Side-chain recognition in a minibinder for a polymerase/histidinol phosphatase domain

The target was a polymerase/histidinol phosphatase N-terminal domain-containing protein from Enterobacteriaceae.

Target sequence: MHKITEESAMYPVDLHMHTVASTHAYSNLHDYIAAAKQKGVRLLAITDHGPDMADAPHHWHFINMRIWPRVVDGVGILRGIEANIKNREGEIDCTGPMLDTLDLIVAGFHEPVFAPQDKDANTEAMIATMASGTVHIISHPGNPKRNSTH

Starting minibinder: MTREEAIKEMGAELLDEIDENGGDFDLKIRVSFPDPDDPPIVEIEFHVRFPRTGRSFVLRKRFREN

Co-folded model of the target and the binder:
Amino acid sequence: MHKITEESAMYPVDLHMHTVASTHAYSNLHDYIAAAKQKGVRLLAITDHGPDMADAPHHWHFINMRIWPRVVDGVGILRGIEANIKNREGEIDCTGPMLDTLDLIVAGFHEPVFAPQDKDANTEAMIATMASGTVHIISHPGNPKRNSTH
Amino acid sequence: MTREEAIKEMGAELLDEIDENGGDFDLKIRVSFPDPDDPPIVEIEFHVRFPRTGRSFVLRKRFREN
Repeated sequence: MHKITEESAMYPVDLHMHTVASTHAYSNLHDYIAAAKQKGVRLLAITDHGPDMADAPHHWHFINMRIWPRVVDGVGILRGIEANIKNREGEIDCTGPMLDTLDLIVAGFHEPVFAPQDKDANTEAMIATMASGTVHIISHPGNPKRNSTH
Repeated sequence: MTREEAIKEMGAELLDEIDENGGDFDLKIRVSFPDPDDPPIVEIEFHVRFPRTGRSFVLRKRFREN
């Protein structure tokens, strides 16, 4: 009965899987399932960027995930979002019917939605987001701006 | 234990049975801060169903996150 060690080491879950733009999300699901099987991933979360990003799926994509199968070829599917943190108060672009549909709310910083400020402002936003009770996971802030060429 | 670790652990416990028996599931997560100075209380539920047999159950884990 010592499978715990193997399961801990196998990373059977992937909680950060992005799809291409909304009109193709369901048709791409089989590609993500195939990749998950290849990597030994048993549970994956589809966490596309929230709709305030210009290149993100429309909010209907997230609501429509309710018709997606939950298990395909032995891989479990969590309906998720990588929501955009919008301000220092920790508000995100995932509300209402989207929240009712999704399993997993991940939130992160993305420059087009919330321009980088100083570290105190970003920390305040992160703390407020975690305290909201709405967000389940904070992803690492996106960093397209200040590549660490600094 | 973090909520991410709990989800991974609970999923690892369930998915073989779900796969082998044609099961389905929903995930529910609830985070609360009964005392703002303390770490939150996290409750995670996998609601599992097997249409072929009509069996269902909930795997639940509730903990103070650390």

All structures and binding outcomes here were predicted by computer, and none was measured.

Mutant 1. The starting design, which served as the first parent, received Phe25 to Ala. This binder loop residue had rested against the target's Arg70 and Leu78, its backbone hydrogen-bonded to Arg70. Once alanine was in the sequence, predicted affinity was far lower, and the parent was kept. No reliable bound pose emerged. Alanine retains the backbone groups, so the loss probably reflected the missing ring and the surface it had buried.

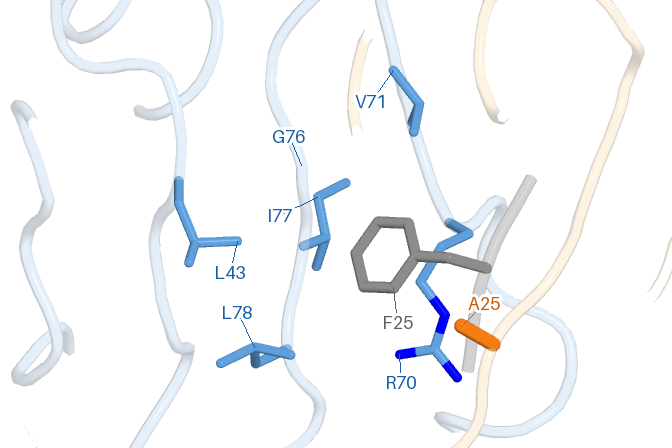
Phe25 to Ala near target Arg70 and Leu78, with the old side chain gray, the new one orange and target residues blue. These views use one predicted model apiece and draw its polar contacts as dashes; the text goes by what most predictions agree on, which may be fewer bonds.

Mutant 2. Gly11 to Asn, in the binder's first helix, was combined with Asp24 to Leu, in a loop. The old residues had only grazed the target's Leu43 and Arg70, respectively. In this variant, modelled binding was weaker than in the parent, which stayed. The complex could not be placed with confidence. A polar amide may have been ill suited to the surface around Leu43, but the two effects could not be separated.

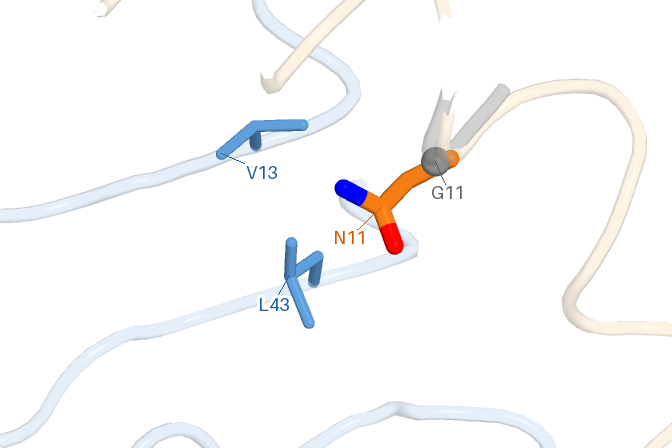
Gly11 to Asn beside target Val13 and Leu43.

Mutant 3. The mutation was Arg3 to Lys, early in the first helix, where arginine had hydrogen-bonded to the backbone of target His136. Taken on its own, it appeared to favor predicted binding, and the mutant became the parent. Lysine preserved the hydrogen bond and also lay against His136. Its slimmer tip may have allowed a closer approach with the same charge.

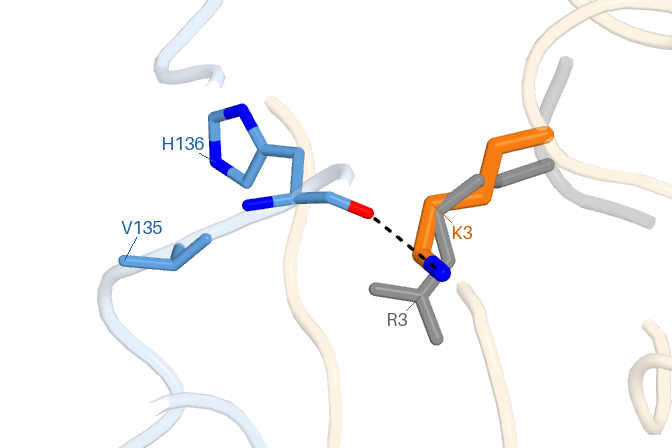
Arg3 to Lys beside target Val135 and His136.

Mutant 4. Leu27 to Lys altered a residue in the binder's first strand that had contacted the target's Leu78 and Asp103. With this mutation, binding was predicted to be severely compromised, and the parent stood. No credible pose was found. Although Asp103 offered an opposite charge, a salt bridge is no sure substitute for hydrophobic contact, and burying an amine near Leu78 was probably costly.

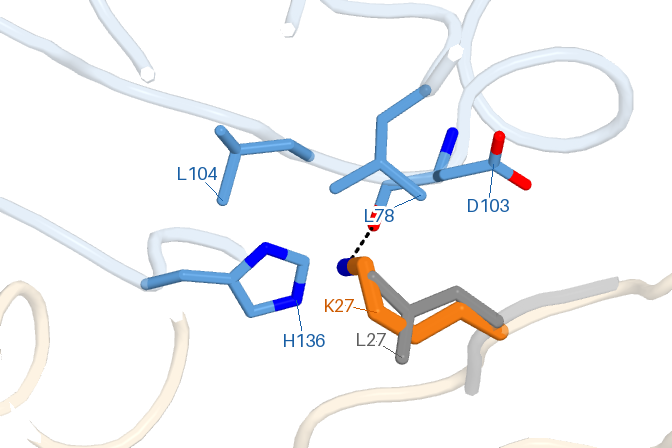
Leu27 to Lys among target Leu78, Asp103, Leu104 and His136.

Mutant 5. Phe25 to Met was paired with Val31 to Tyr. The binder's phenylalanine had leaned on target Arg70 and Leu78, while the valine, in the first strand, had skimmed target Gly133. Once both were in the sequence, computed affinity fell sharply, and neither was kept. The bound arrangement was uncertain. Flexible methionine may have been a poor stand-in for a flat ring, though the bulky tyrosine could also have interfered.

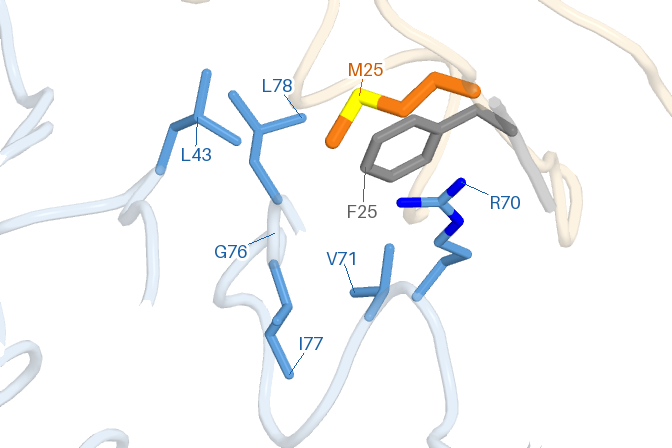
Phe25 to Met near target Leu43, Arg70 and Leu78.

Mutant 6. Glu4 to Asp accompanied Phe25 to Leu. The glutamate, in the binder's first helix, had touched target Leu15, and the phenylalanine had met target Arg70 and Leu78. In this variant, the predicted association was much weaker than in the parent, which was retained. No dependable pose resulted. Aspartate shortened the reach of one side chain and leucine removed the aromatic face of the other; either might have mattered.

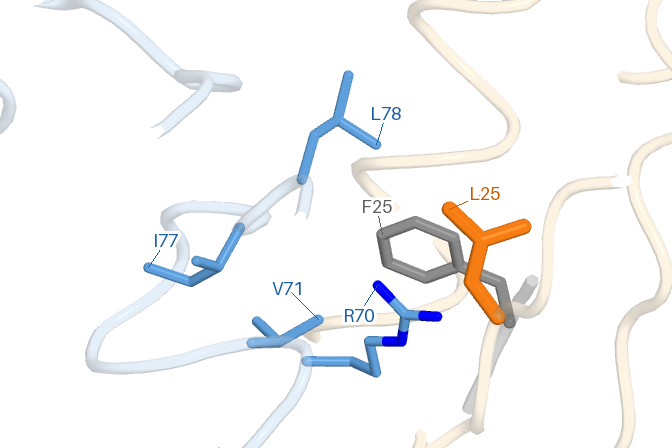
Phe25 to Leu, laid onto the parent's pose, near target Arg70, Val71, Ile77 and Leu78.

Mutant 7. Phe25 to Trp enlarged the binder ring that had lain against target Arg70 and Leu78. By itself, the mutation appeared to disfavor modelled binding strongly, and it was discarded. The mutant had no well-defined position on the target. Aromatic character was evidently not enough. Since smaller alanine had also fared badly, the site seemed to select for the size and shape of phenylalanine.

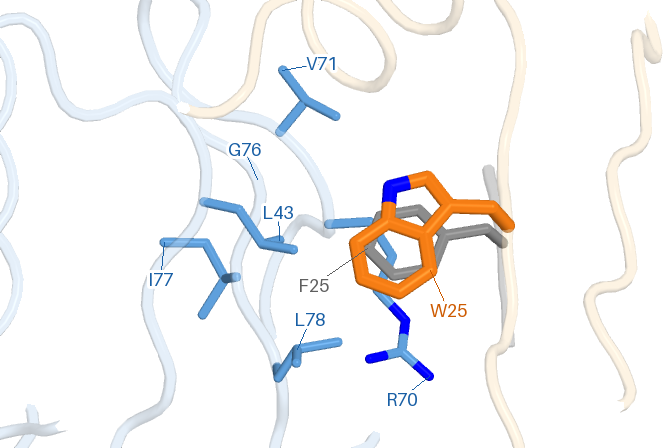
Phe25 to Trp, laid onto the parent's pose, near target Leu43, Arg70 and Leu78.

Mutant 8. Leu15 to Ile and Asp19 to Met were made in the binder's first helix. In the parent, the leucine had contacted target Arg42 and Leu43, and the aspartate target Val71. With the pair, binding was predicted to improve, and this mutant became the parent. Ile15 stayed against Arg42, while Met19 spread across Val71, Gly74 and Val75. The binder's Glu4 also gained a hydrogen bond to target His16, and its Phe25 reached target Leu43. Replacing a carboxylate with a nonpolar chain beside the valines was a plausible benefit, although neither mutation was tested alone.

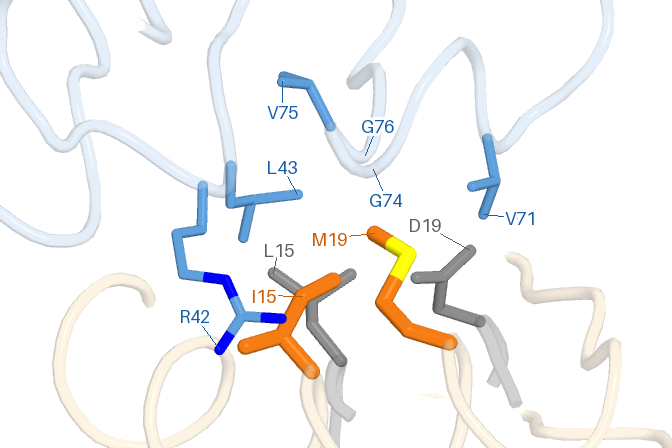
Asp19 to Met and Leu15 to Ile near target Arg42, Leu43, Val71, Gly74 and Val75.

Mutant 9. Glu4 to Ser was combined with Phe33 to Leu. The binder's glutamate had touched target Leu15 and Ile137 and hydrogen-bonded to His16; the phenylalanine, in a loop, had brushed target Met130, Ala131 and Gly133. Once these were in the sequence, expected affinity was lower, and the parent remained. Ser4 scarcely reached Leu15 and Ile137 and lost the hydrogen bond, while Leu33 made no persistent contact. Both were probably too short, and a new contact between binder Glu9 and target Tyr11 did not compensate.

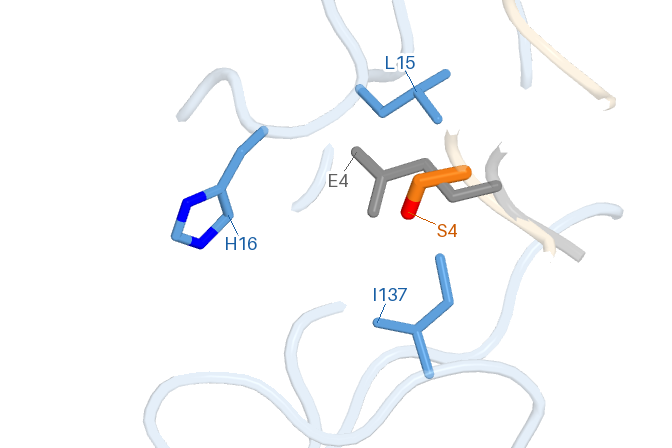
Glu4 to Ser near target Leu15, His16 and Ile137.

Mutant 10. Lys3 to Met came with Phe25 to Leu. The binder's lysine had engaged target His136, and its phenylalanine now sat among target Leu43, Arg70, Gly76, Ile77 and Leu78. In this variant, computed binding was far weaker than in the parent, so both mutations were dropped. No trustworthy complex was obtained. The result fitted the earlier sensitivity of position 25, but methionine also lacked the amine available for hydrogen bonding to His136.

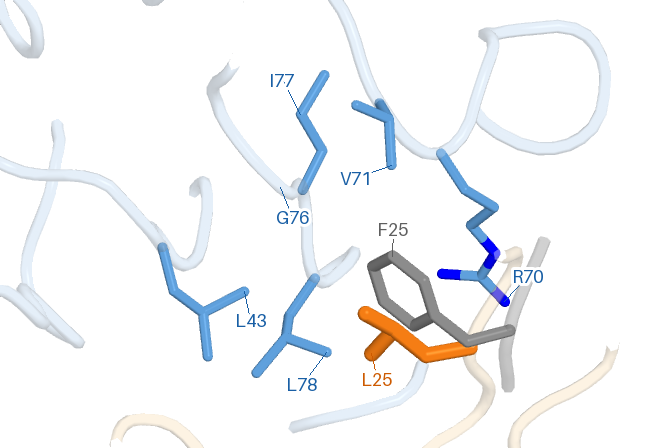
Phe25 to Leu among target Leu43, Arg70, Gly76, Ile77 and Leu78.

Mutant 11. Lys3 to Arg restored the binder's original residue where lysine had both touched target His136 and hydrogen-bonded to its backbone. Taken alone, the reversion appeared to disfavor predicted binding, and lysine was kept. Arginine made the hydrogen bond but lost the close packing, mirroring mutant 3. That contact seemed useful in this pose, since binder Lys8 and Glu9 newly met target Tyr11 without making up the difference.

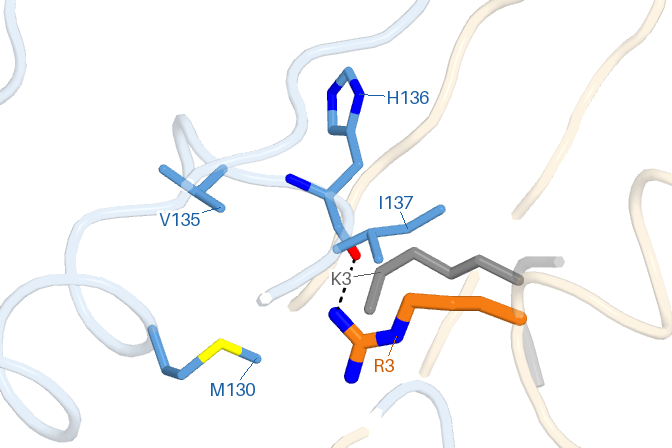
Lys3 to Arg near target Met130, Val135, His136 and Ile137.

Mutant 12. Gly11 to Ile was joined by Gly23 to Glu. The binder's helical glycine had been in faint contact with target Val13 and Leu43, and its loop glycine with target Val71. With both mutations, binding was predicted to improve, and the mutant became the parent. Ile11 nestled against Val13, Leu43 and Leu78, whereas Glu23 only grazed Arg70. The pose shifted: binder Lys3 moved from target His136 to Met130, binder Ile7 moved from target Leu15 to His136 and Ile137, and binder Phe25 left target Leu43. Filling a hydrophobic gap with isoleucine was the likeliest explanation, though its contribution was not isolated.

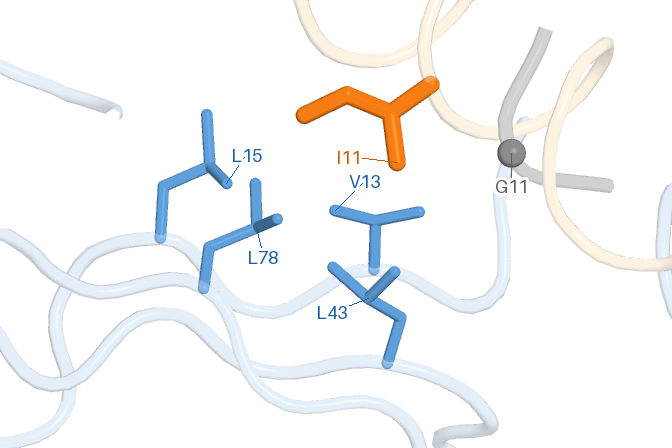
Gly11 to Ile among target Val13, Leu15, Leu43 and Leu78.

Mutant 13. Lys8 to Leu, in the binder's first helix, was paired with Ile29 to Tyr, in its first strand. The lysine had lain along target Tyr11, Val13 and Leu15; the isoleucine had contacted target His136 through both its side chain and a backbone hydrogen bond. Once the two were in the sequence, modelled affinity was much lower, and the parent was kept. No convincing pose remained. Tyrosine may have crowded His136 and disturbed the backbone bond, but a role for leucine could not be excluded.

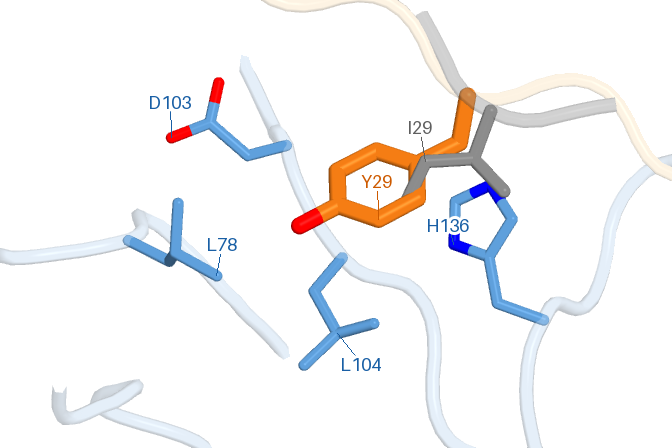
Ile29 to Tyr near target Leu78, Asp103, Leu104 and His136.

Mutant 14. Lys3 to Arg was made again, with the binder's lysine now resting on target Met130. In this variant, predicted binding was about as strong as in the parent, which was retained. Arginine kept the Met130 contact and hydrogen-bonded to the backbones of target Met130 and Val135. Binder Phe33 gained contact with target Ala131, but hydrogen bonds from binder Glu9 to target Tyr11 and from binder Lys28 to target Leu99 disappeared. Lysine's earlier advantage apparently depended on the earlier pose.

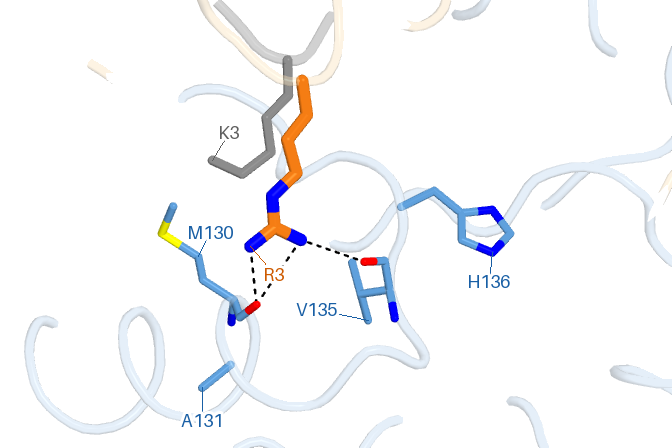
Lys3 to Arg near target Met130, Ala131, Val135 and His136.

Mutant 15. Lys3 to Arg was combined with Lys8 to Ala. These binder lysines had touched, respectively, target Met130 and the patch of Tyr11, Val13 and Leu15. Taken together, the mutations appeared neutral for predicted binding, and the parent stayed. Arg3 remained on Met130, while Ala8 hardly reached its patch. Binder Ile7 and Ile15 gained contacts with target Leu104 and Pro12, respectively. Because arginine alone had been neutral, the long side chain at position 8 seemed dispensable, perhaps because its neighbors compensated.

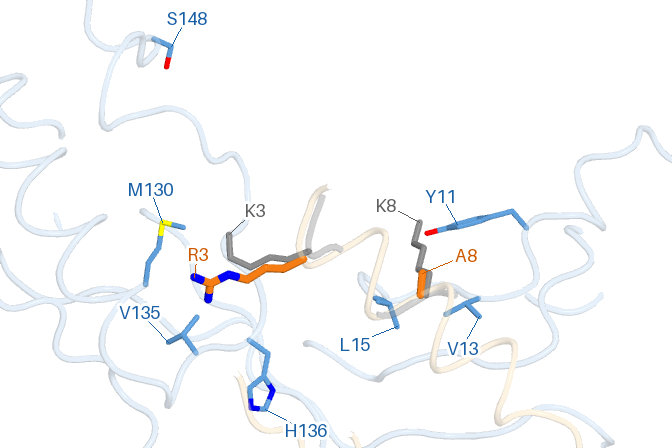
Lys8 to Ala and Lys3 to Arg near target Tyr11, Val13, Leu15, Met130 and His136.

Mutant 16. Met19 to Gln accompanied Val31 to His. The binder's methionine had covered target Val71, Gly74 and Val75, and its valine had abutted target His136. With these mutations, binding was expected to be badly compromised, and neither was carried forward. Gln19 hydrogen-bonded to target Arg42 and the Gly74 backbone but left both valines. His31 met target Gly133 instead of His136, and binder Lys3 lost target Met130. The new hydrogen bonds apparently could not repay the nonpolar contacts lost across these sites.

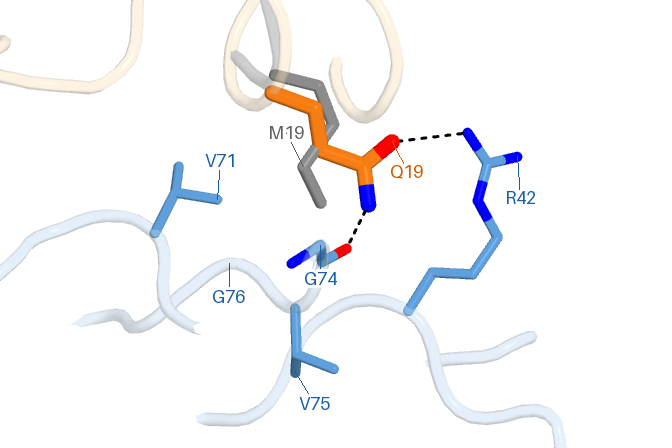
Met19 to Gln near target Arg42, Val71, Gly74 and Val75.

Mutant 17. Ile18 to Thr was paired with Leu27 to Glu. The isoleucine, in the binder's first helix, had lightly touched target Leu43 and Val71; the leucine had sat against target Leu78 and Asp103. Once both were in the sequence, computed affinity dropped steeply, and the parent stood. The binder could not be positioned reliably. Like lysine before it, glutamate would have put a charge beside Leu78, this time with possible repulsion from Asp103. Threonine may have added to the loss.

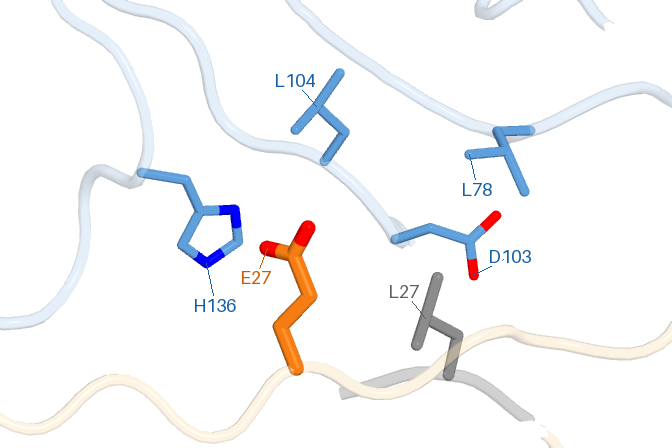
Leu27 to Glu, laid onto the parent's pose, near target Leu78, Asp103, Leu104 and His136.

Mutant 18. Ile11 to Leu and Ala12 to Gly changed adjacent residues of the binder's first helix. The isoleucine had contacted target Val13, Leu43 and Leu78, and the alanine target Tyr11. In this variant, modelled binding was roughly as strong as in the parent, which was kept. Leu11 retained the same partners, while Gly12 only skimmed Tyr11 and Val13. Binder Ile15 gained contact with target Pro12, and binder Leu27 lost target Leu78, among other rearrangements. Position 11 seemed to accept either branched hydrophobe.

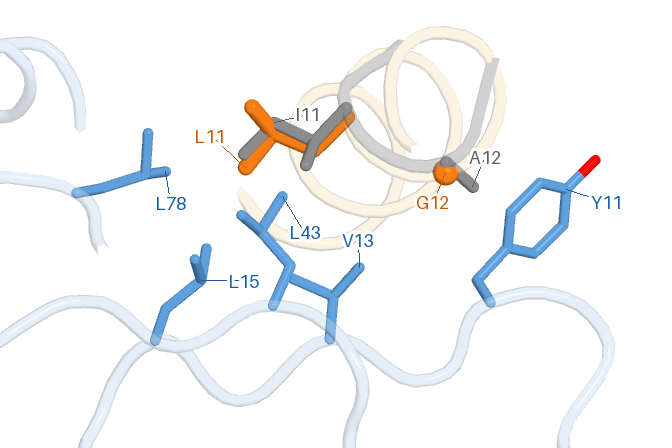
Ile11 to Leu and Ala12 to Gly near target Tyr11, Val13, Leu43 and Leu78.

The best design was mutant 12, which carried Arg3 to Lys, Gly11 to Ile, Leu15 to Ile, Asp19 to Met and Gly23 to Glu. It had a confidently modelled interface and was predicted to bind far better than the starting design.

Final sequence: MTKEEAIKEMIAELIDEIMENGEDFDLKIRVSFPDPDDPPIVEIEFHVRFPRTGRSFVLRKRFREN

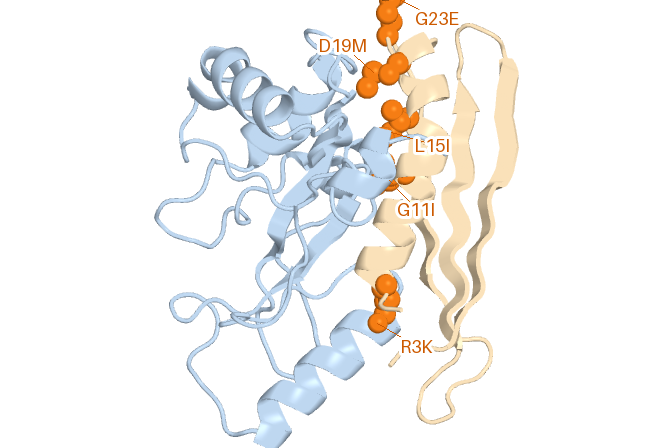
The final complex, with the target pale blue, the binder pale orange and side chains differing from the start as orange spheres.

The predictions favored a binder that covered the target's nonpolar surface with well-fitted side chains. The clearest requirements, each supported by single mutations, were phenylalanine at binder position 25, against target Arg70 and Leu78, and leucine at 27, against target Leu78 and Asp103. Paired mutations supported isoleucine or leucine at 11 for the target's Val13, Leu43 and Leu78, and isoleucine at 15 with methionine at 19 for the surface from Arg42 to Val71 and Val75. They also argued for retaining binder Ile29 and Val31 against target His136.

Polar contacts bordered this surface. In the favored model, binder Glu4 hydrogen-bonded to target His16, binder Asp16 formed a salt bridge with target Arg42, and the binder's loop and first strand made backbone hydrogen bonds to target Arg70 and His136. Position 3 took lysine or arginine in the final pose, and position 8 tolerated alanine. The predictions disfavored resizing the ring at 25 or placing a charge at 27 and, less certainly, polar residues at 11 or 19, short ones at 4, and bulky rings at 29 or 31.